The target is the pEK499-p136 HEPN domain-containing protein from Bacteroidota.

Target sequence: MVKEIELKKEYKFMYENFIISSQHELYLLLEESNGIIDALKFNFSIYKYGYPNDEALGAHPLAKFGLKWYSFFEVENSPWIEELKVANRVHHRHEDSLYKDRKHYTVTFKDVTLDVITSSPFEVVELTRNDIIRFVNEQIDYLNVD

Starting minibinder: MRPLTPLQEQLAELAREKAERLGLKIREIPDEDILTVIVYPPGDPKPDKYSSPNMNIIHLPRQ

The predicted pose of the binder on its target:
Amino acid sequence: MVKEIELKKEYKFMYENFIISSQHELYLLLEESNGIIDALKFNFSIYKYGYPNDEALGAHPLAKFGLKWYSFFEVENSPWIEELKVANRVHHRHEDSLYKDRKHYTVTFKDVTLDVITSSPFEVVELTRNDIIRFVNEQIDYLNVD
Amino acid sequence: MRPLTPLQEQLAELAREKAERLGLKIREIPDEDILTVIVYPPGDPKPDKYSSPNMNIIHLPRQ
């Protein structure tokens, strides 16, 4: 089941699918106004980007009461979280409770879908272009070990 | 194909320049609707466009 997430501002999710990610942080960059870029921040464990467009588009007629076009949702009782939990049971130290706080978010753009599994709730943040450049620059430096 | 914005071009170029300078690997994956730019350590397996803890990923949307 999906639940649309209400944000304080109304954002466009049709073509605004600009994403940067590193390690366990993913930013979905949204609208820029007066030098400030609003973004959704996810502390992710895994994400998929480019998930089948036809499913998101094909769901438009069925979404009028539970799923809206070009919108941001939480997926309750996520089959993907369940799949990850079951797959992790092969490890000696697995506990199902490790997955109790995981959240599955989806963003339905026109031509692509973002699905992200997080360890904590999303955040709405304000970034400058310099913040974004610094994030990418610093995160590449972390890869430069050895 | 829609062009990248100036910020998007700047980030892609930053990734290319730093990867070369630091001896890191870069993979650019053009799809019909997006360009994915991945920077990753040498010696790591070639990444796909999904998440990995040892890479930087920039997904640049089709405008």

All structures and binding outcomes here come from computer prediction, and none is measured in an experiment.

What happens with the binder mutations K18->I and Y40->N? K18, on the binder's helix, hydrogen-bonds to target N137, rests against I140 and forms a salt bridge with D141. Y40, on a strand, only grazes target L143.

Prediction: The variant ranks far lower, and the starting design remains the parent sequence. No reliable bound pose emerges. Isoleucine cannot make lysine's polar bonds, a plausible cause, though Y40->N may also contribute.

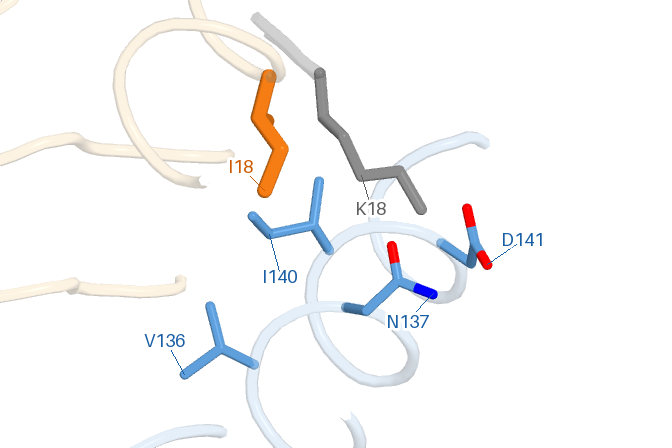
K18->I overlaid on the parent pose near target N137, I140 and D141, with the old side chain gray, the new one orange and target residues blue. Dashes in these pictures mark polar contacts in a single prediction; the text goes by what most predictions agree on, which may be fewer bonds.

How do S52->A and N56->L fare? Binder loop residue S52 brushes target Q23, while strand residue N56 hydrogen-bonds to target S22 and Q139 and contacts I140 and L143.

Prediction: Predicted binding is improved, and both mutations enter the parent sequence. A52 lies against target Q23, H24 and F44 and makes a backbone hydrogen bond with S45. L56 meets target S22, V136 and Q139. Added nonpolar contact may outweigh the lost asparagine bonds.

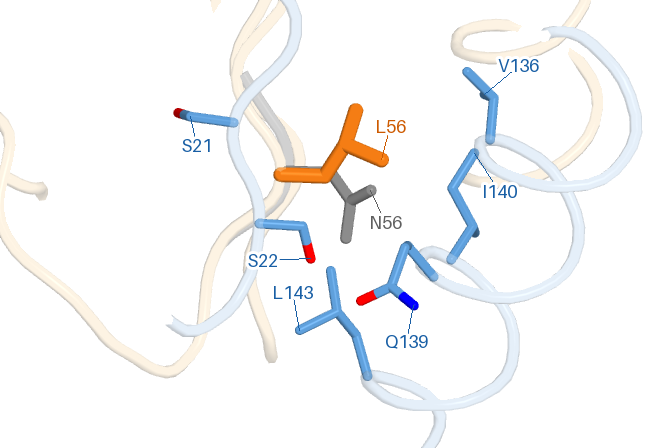
N56->L beside target S22, V136, Q139 and I140.

What about L22->Y with L60->V? On the binder's helix, L22 touches target N144; on its third strand, L60 touches target F18.

Prediction: The calculation disfavors this variant. Y22 reaches target I140 and hydrogen-bonds to D141, and V60 still meets F18. However, binder K18 loses its bond to the target's N137 backbone, so the bulky tyrosine may disturb its neighbor.

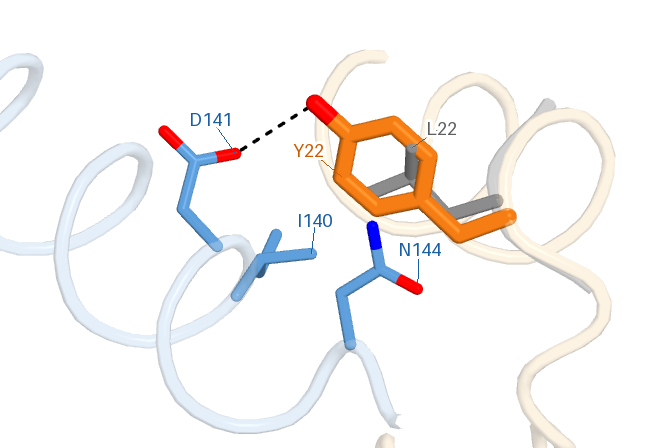
L22->Y with target I140, D141 and N144.

Where do L7->F and I58->L lead? The binder's helical L7 contacts target F18 and R129, and its strand residue I58 contacts V136.

Prediction: This variant scores above the parent sequence and replaces it. F7 keeps the leucine's partners and adds target I132 and I133, while L58 turns to I20. The larger ring probably covers this hydrophobic patch more fully, although either mutation could supply the gain.

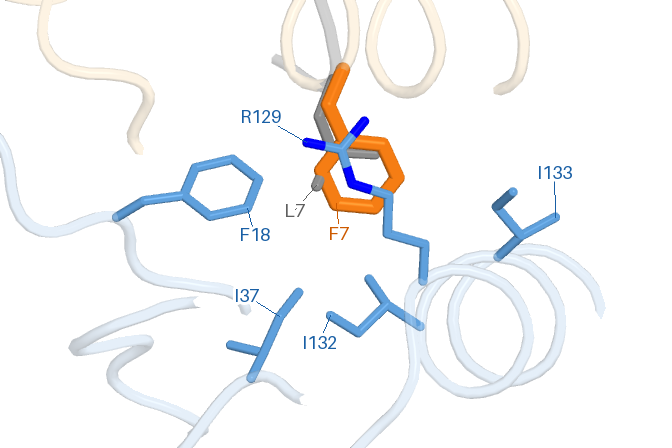
L7->F among target F18, R129, I132 and I133.

What follows from I34->P and L58->I? Both sit on binder strands, I34 against target Y49 and L58 against I20.

Prediction: The pair brings a predicted loss. P34 retains target Y49, and I58 touches both I20 and V136, so the contacts do not explain it. Proline lacks a backbone amide hydrogen and may unsettle the strand.

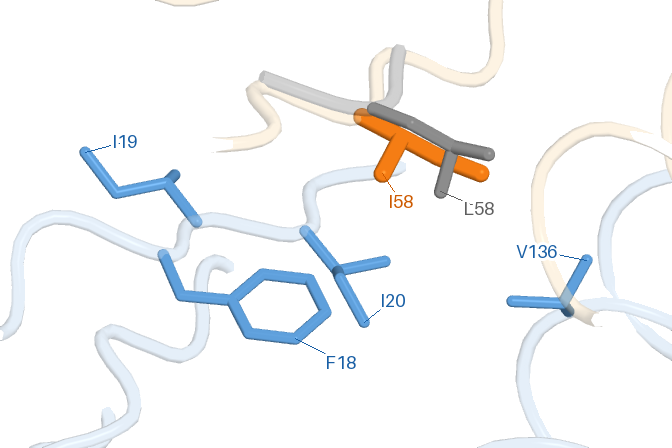
L58->I near target I20 and V136.

How does L22->M combine with L58->E? In the parent sequence, L22 lies against target I140 and N144, and L58 against I20.

Prediction: Predicted binding is sharply reduced, and the pose moves. M22 contacts target I140 and D141, but E58 gives up I20 and only skims F18 and I19. A charge on this nonpolar surface is the likelier problem.

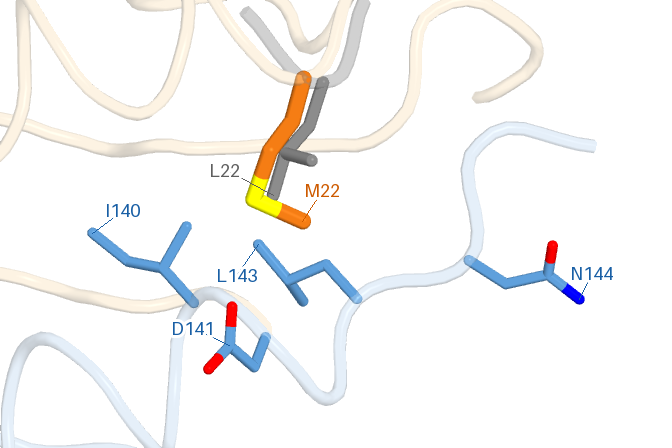
L22->M beside target I140, D141 and N144.

What do L22->R and L60->P do? The outgoing leucines touch target I140 and N144, and target F18, respectively.

Prediction: The variant ranks lower. In an altered pose, R22 hydrogen-bonds to the target backbone at I140, D141 and L143, while P60 leaves F18 and grazes Y15. Proline may distort the strand that pairs with the target.

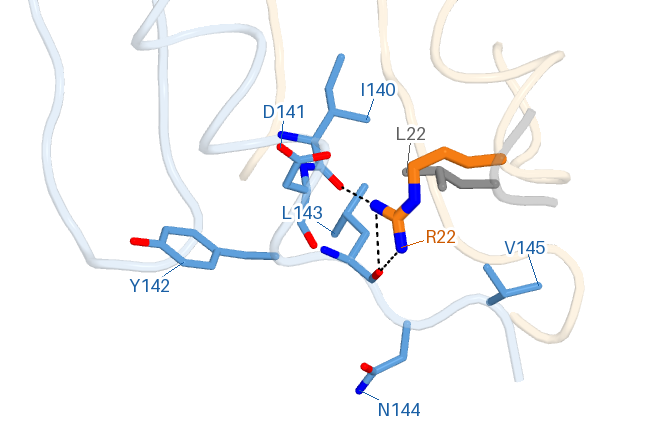
L22->R with target I140, D141 and L143.

What is the effect of Q10->L and H59->Y? On the binder's helix, Q10 brushes target I133. Strand residue H59 pairs backbones with target I19, contacts Y47 and Y49, and hydrogen-bonds to Y47.

Prediction: The calculation favors this variant, which becomes the parent sequence. L10 settles against target I133, and Y59 preserves the histidine's interactions. Leucine plausibly suits the nonpolar I133 better, and tyrosine may offer more aromatic surface, but their effects are not separated.

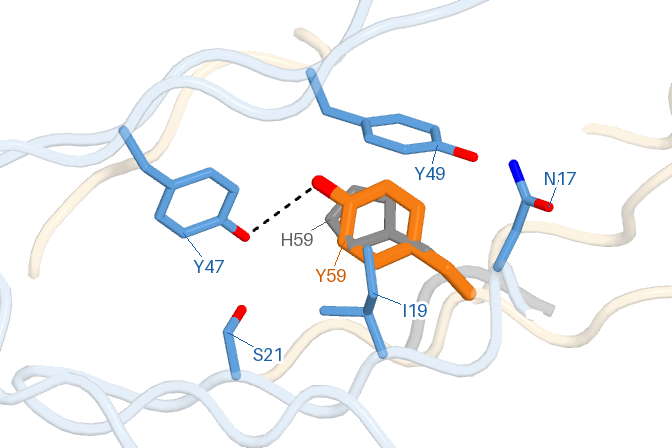
H59->Y among target I19, Y47 and Y49.

What comes of N54->G and M55->D? Both binder loop residues make only glancing contact around target Q23 and L143.

Prediction: Predicted binding is essentially unchanged, and the parent sequence stays. The replacements remain peripheral, which probably explains the tolerance. Elsewhere, new backbone hydrogen bonds to target Y47 and Y49 may offset binder Y59 losing its hold on Y47.

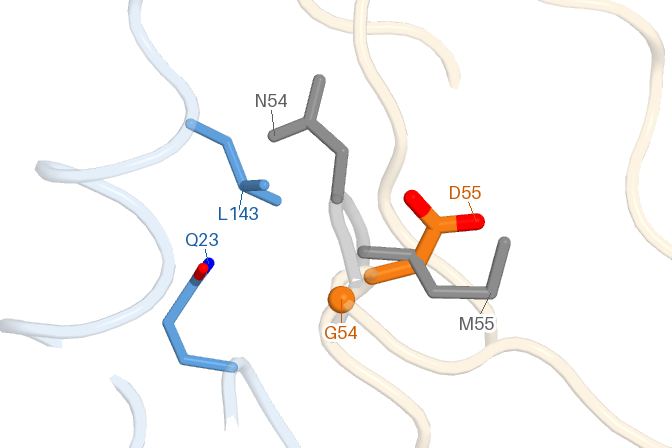
N54->G and M55->D near target Q23 and L143.

How do S51->L and L60->K perform? Binder loop residue S51 rests on target Y47, and L60 on target F18.

Prediction: The variant scores far below the parent sequence. The binder repositions, leaving L51 without a stable partner and K60 near target Q23 and L143. Binder F7, L10 and L14 all lose hydrophobic contacts. Lysine probably fits poorly beside the target's F18 ring.

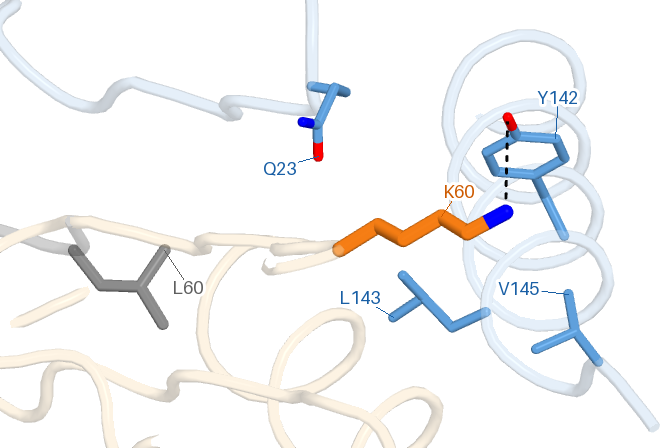
L60->K near target Q23 and L143, with the parent binder overlaid on the variant's pose.

And V39->A with L60->M? Binder strand residue V39 contacts target I140 and L143, while L60 contacts F18.

Prediction: The ranking is about level, and neither mutation is kept. A39 only grazes target L143, while M60 maintains the F18 contact. Methionine, long and nonpolar, seems a reasonable substitute for leucine here.

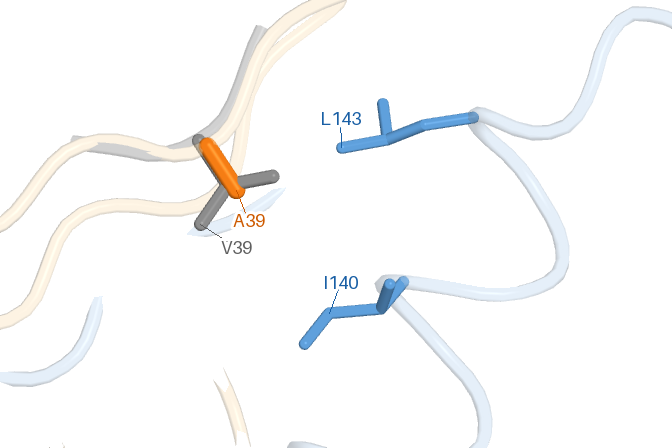
V39->A beside target I140 and L143.

What happens with P53->K and Y59->E? Binder loop residue P53 has no lasting target contact, whereas Y59 pairs backbones with target I19 and lies against Y47 and Y49.

Prediction: Predicted binding is reduced. K53 also finds no partner. E59 still reaches both target tyrosines but loses I19, including the backbone bond, which suggests that an aromatic ring supports strand pairing better than a carboxylate.

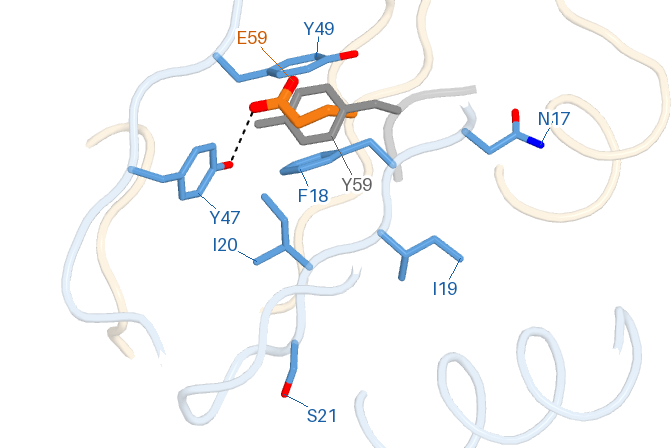
Y59->E with target I19, Y47 and Y49.

Where do F7->I and L14->F leave the binder's helix? F7 spans target F18, R129, I132 and I133, and L14 touches V136.

Prediction: This variant is disfavored by the calculation. F14 adds target I133 and N137, but I7 no longer reaches I132 or I133. The smaller residue may underfill that patch, and F14 may crowd binder K18, whose bond to the N137 backbone disappears.

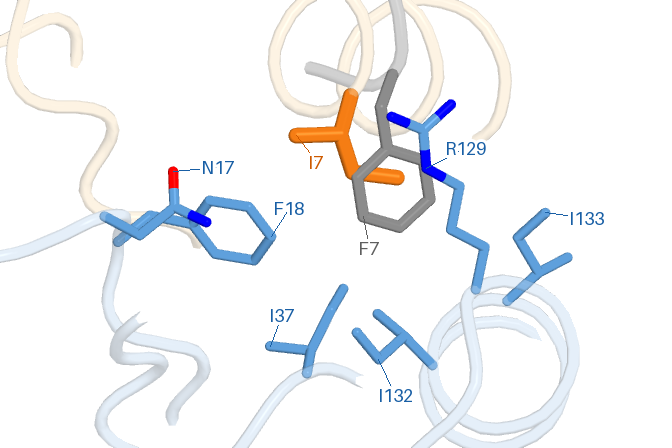
F7->I among target F18, R129, I132 and I133.

What about L11->Y and P53->R? The binder's helical L11 sits against target F18, I132 and I133, while P53 makes no consistent contact.

Prediction: The result is a large predicted loss. Y11 keeps the same partners, and R53 brushes target Q23 and H24. Binder F7, however, loses F18, I132 and I133, suggesting that the tyrosine displaces it from their shared patch.

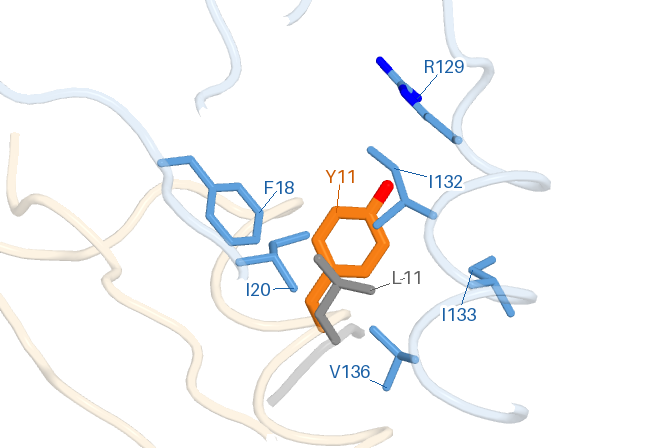
L11->Y against target F18, I132 and I133.

How do L22->V and L24->R compare with the parent sequence? L22 touches target N144, and L24, in the following binder loop, touches L143.

Prediction: The two sequences rank about equally, so the parent stays. V22 makes little contact, while R24 hydrogen-bonds to the target backbone at I140 and D141 and meets L143 and V145. These additions may balance the weaker contact at 22 and binder K18's lost bond to the N137 backbone.

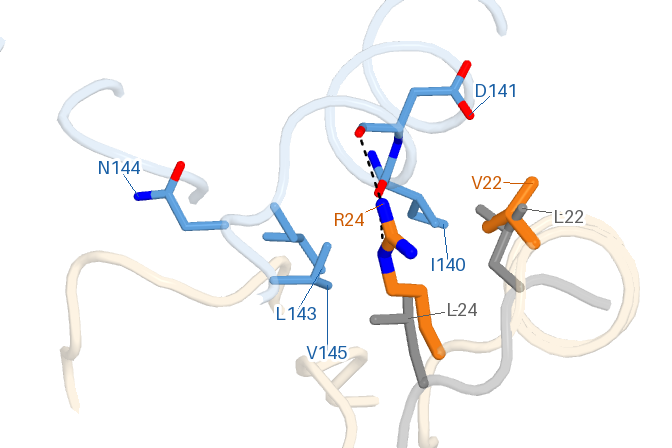
L22->V and L24->R near target I140, D141, L143 and V145.

What follows from F7->Y and K18->L? Binder F7 covers target F18, R129, I132 and I133, and binder K18 makes polar bonds to N137 and D141.

Prediction: The calculation strongly disfavors this variant. Y7 retains only target R129, hydrogen-bonding to its backbone. L18 touches N137 and I140 but makes no polar bonds. Both changes plausibly hurt, adding a hydroxyl to a greasy patch and removing a paired charge.

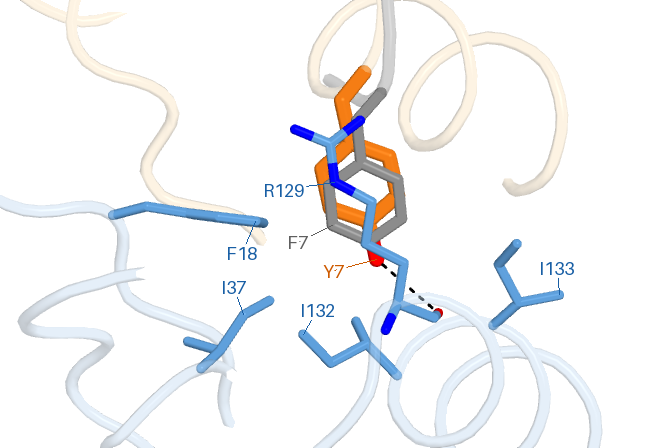
F7->Y with target F18, R129, I132 and I133.

What do L22->K and P61->R bring? Binder L22 contacts target N144, and P61, on the third strand, contacts N17 and F18.

Prediction: The variant scores below the parent sequence. K22 forms a salt bridge with target D141, and R61 forms another with E16 while leaving N17 and F18. These exposed charge pairs may not repay the lost packing.

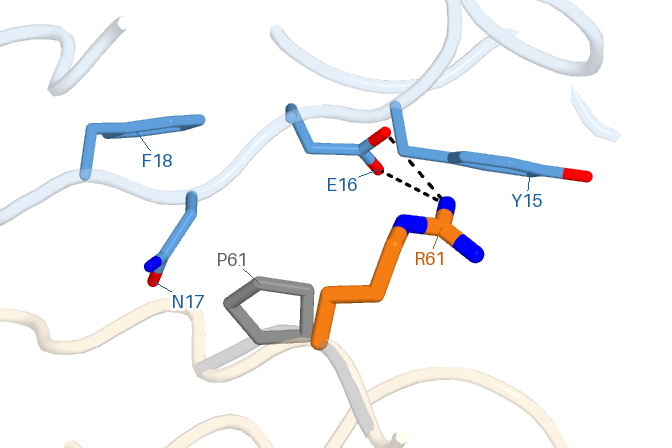
P61->R near target Y15, E16, N17 and F18.

The best design carries L7->F, Q10->L, S52->A, N56->L, I58->L and H59->Y. It ranks far above the start, with a confidently predicted interface.

Final sequence: MRPLTPFQELLAELAREKAERLGLKIREIPDEDILTVIVYPPGDPKPDKYSAPNMLILYLPRQ

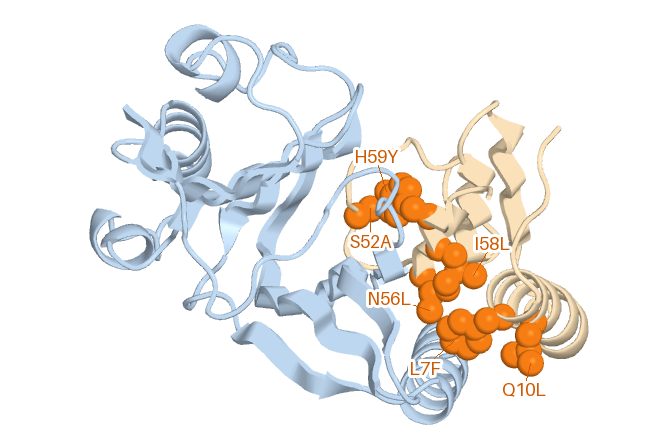
The final complex, with the target pale blue, the binder pale orange and side chains that differ from the start as orange spheres.

The predictions favor a binder helix that covers target F18, I132, I133 and V136 with nonpolar side chains: phenylalanine at 7 and leucines at 10, 11 and 14. Lysine at binder position 18 complements target N137 and D141. The binder's third strand pairs backbones with target I19 and S21, ideally with leucines at 56 and 58, tyrosine at 59 against target Y47 and Y49, leucine or methionine at 60, and proline at 61. Binder positions 39, 54 and 55 appear more forgiving.

Because the mutations come in pairs, individual preferences remain inferences. The predictions argue against charges at binder positions 58 to 61, proline at 34 or 60, tyrosine at 7 or 11, and nonpolar replacements for K18. No variant with a replacement at 22 ranks higher, even when it adds hydrogen bonds or a salt bridge.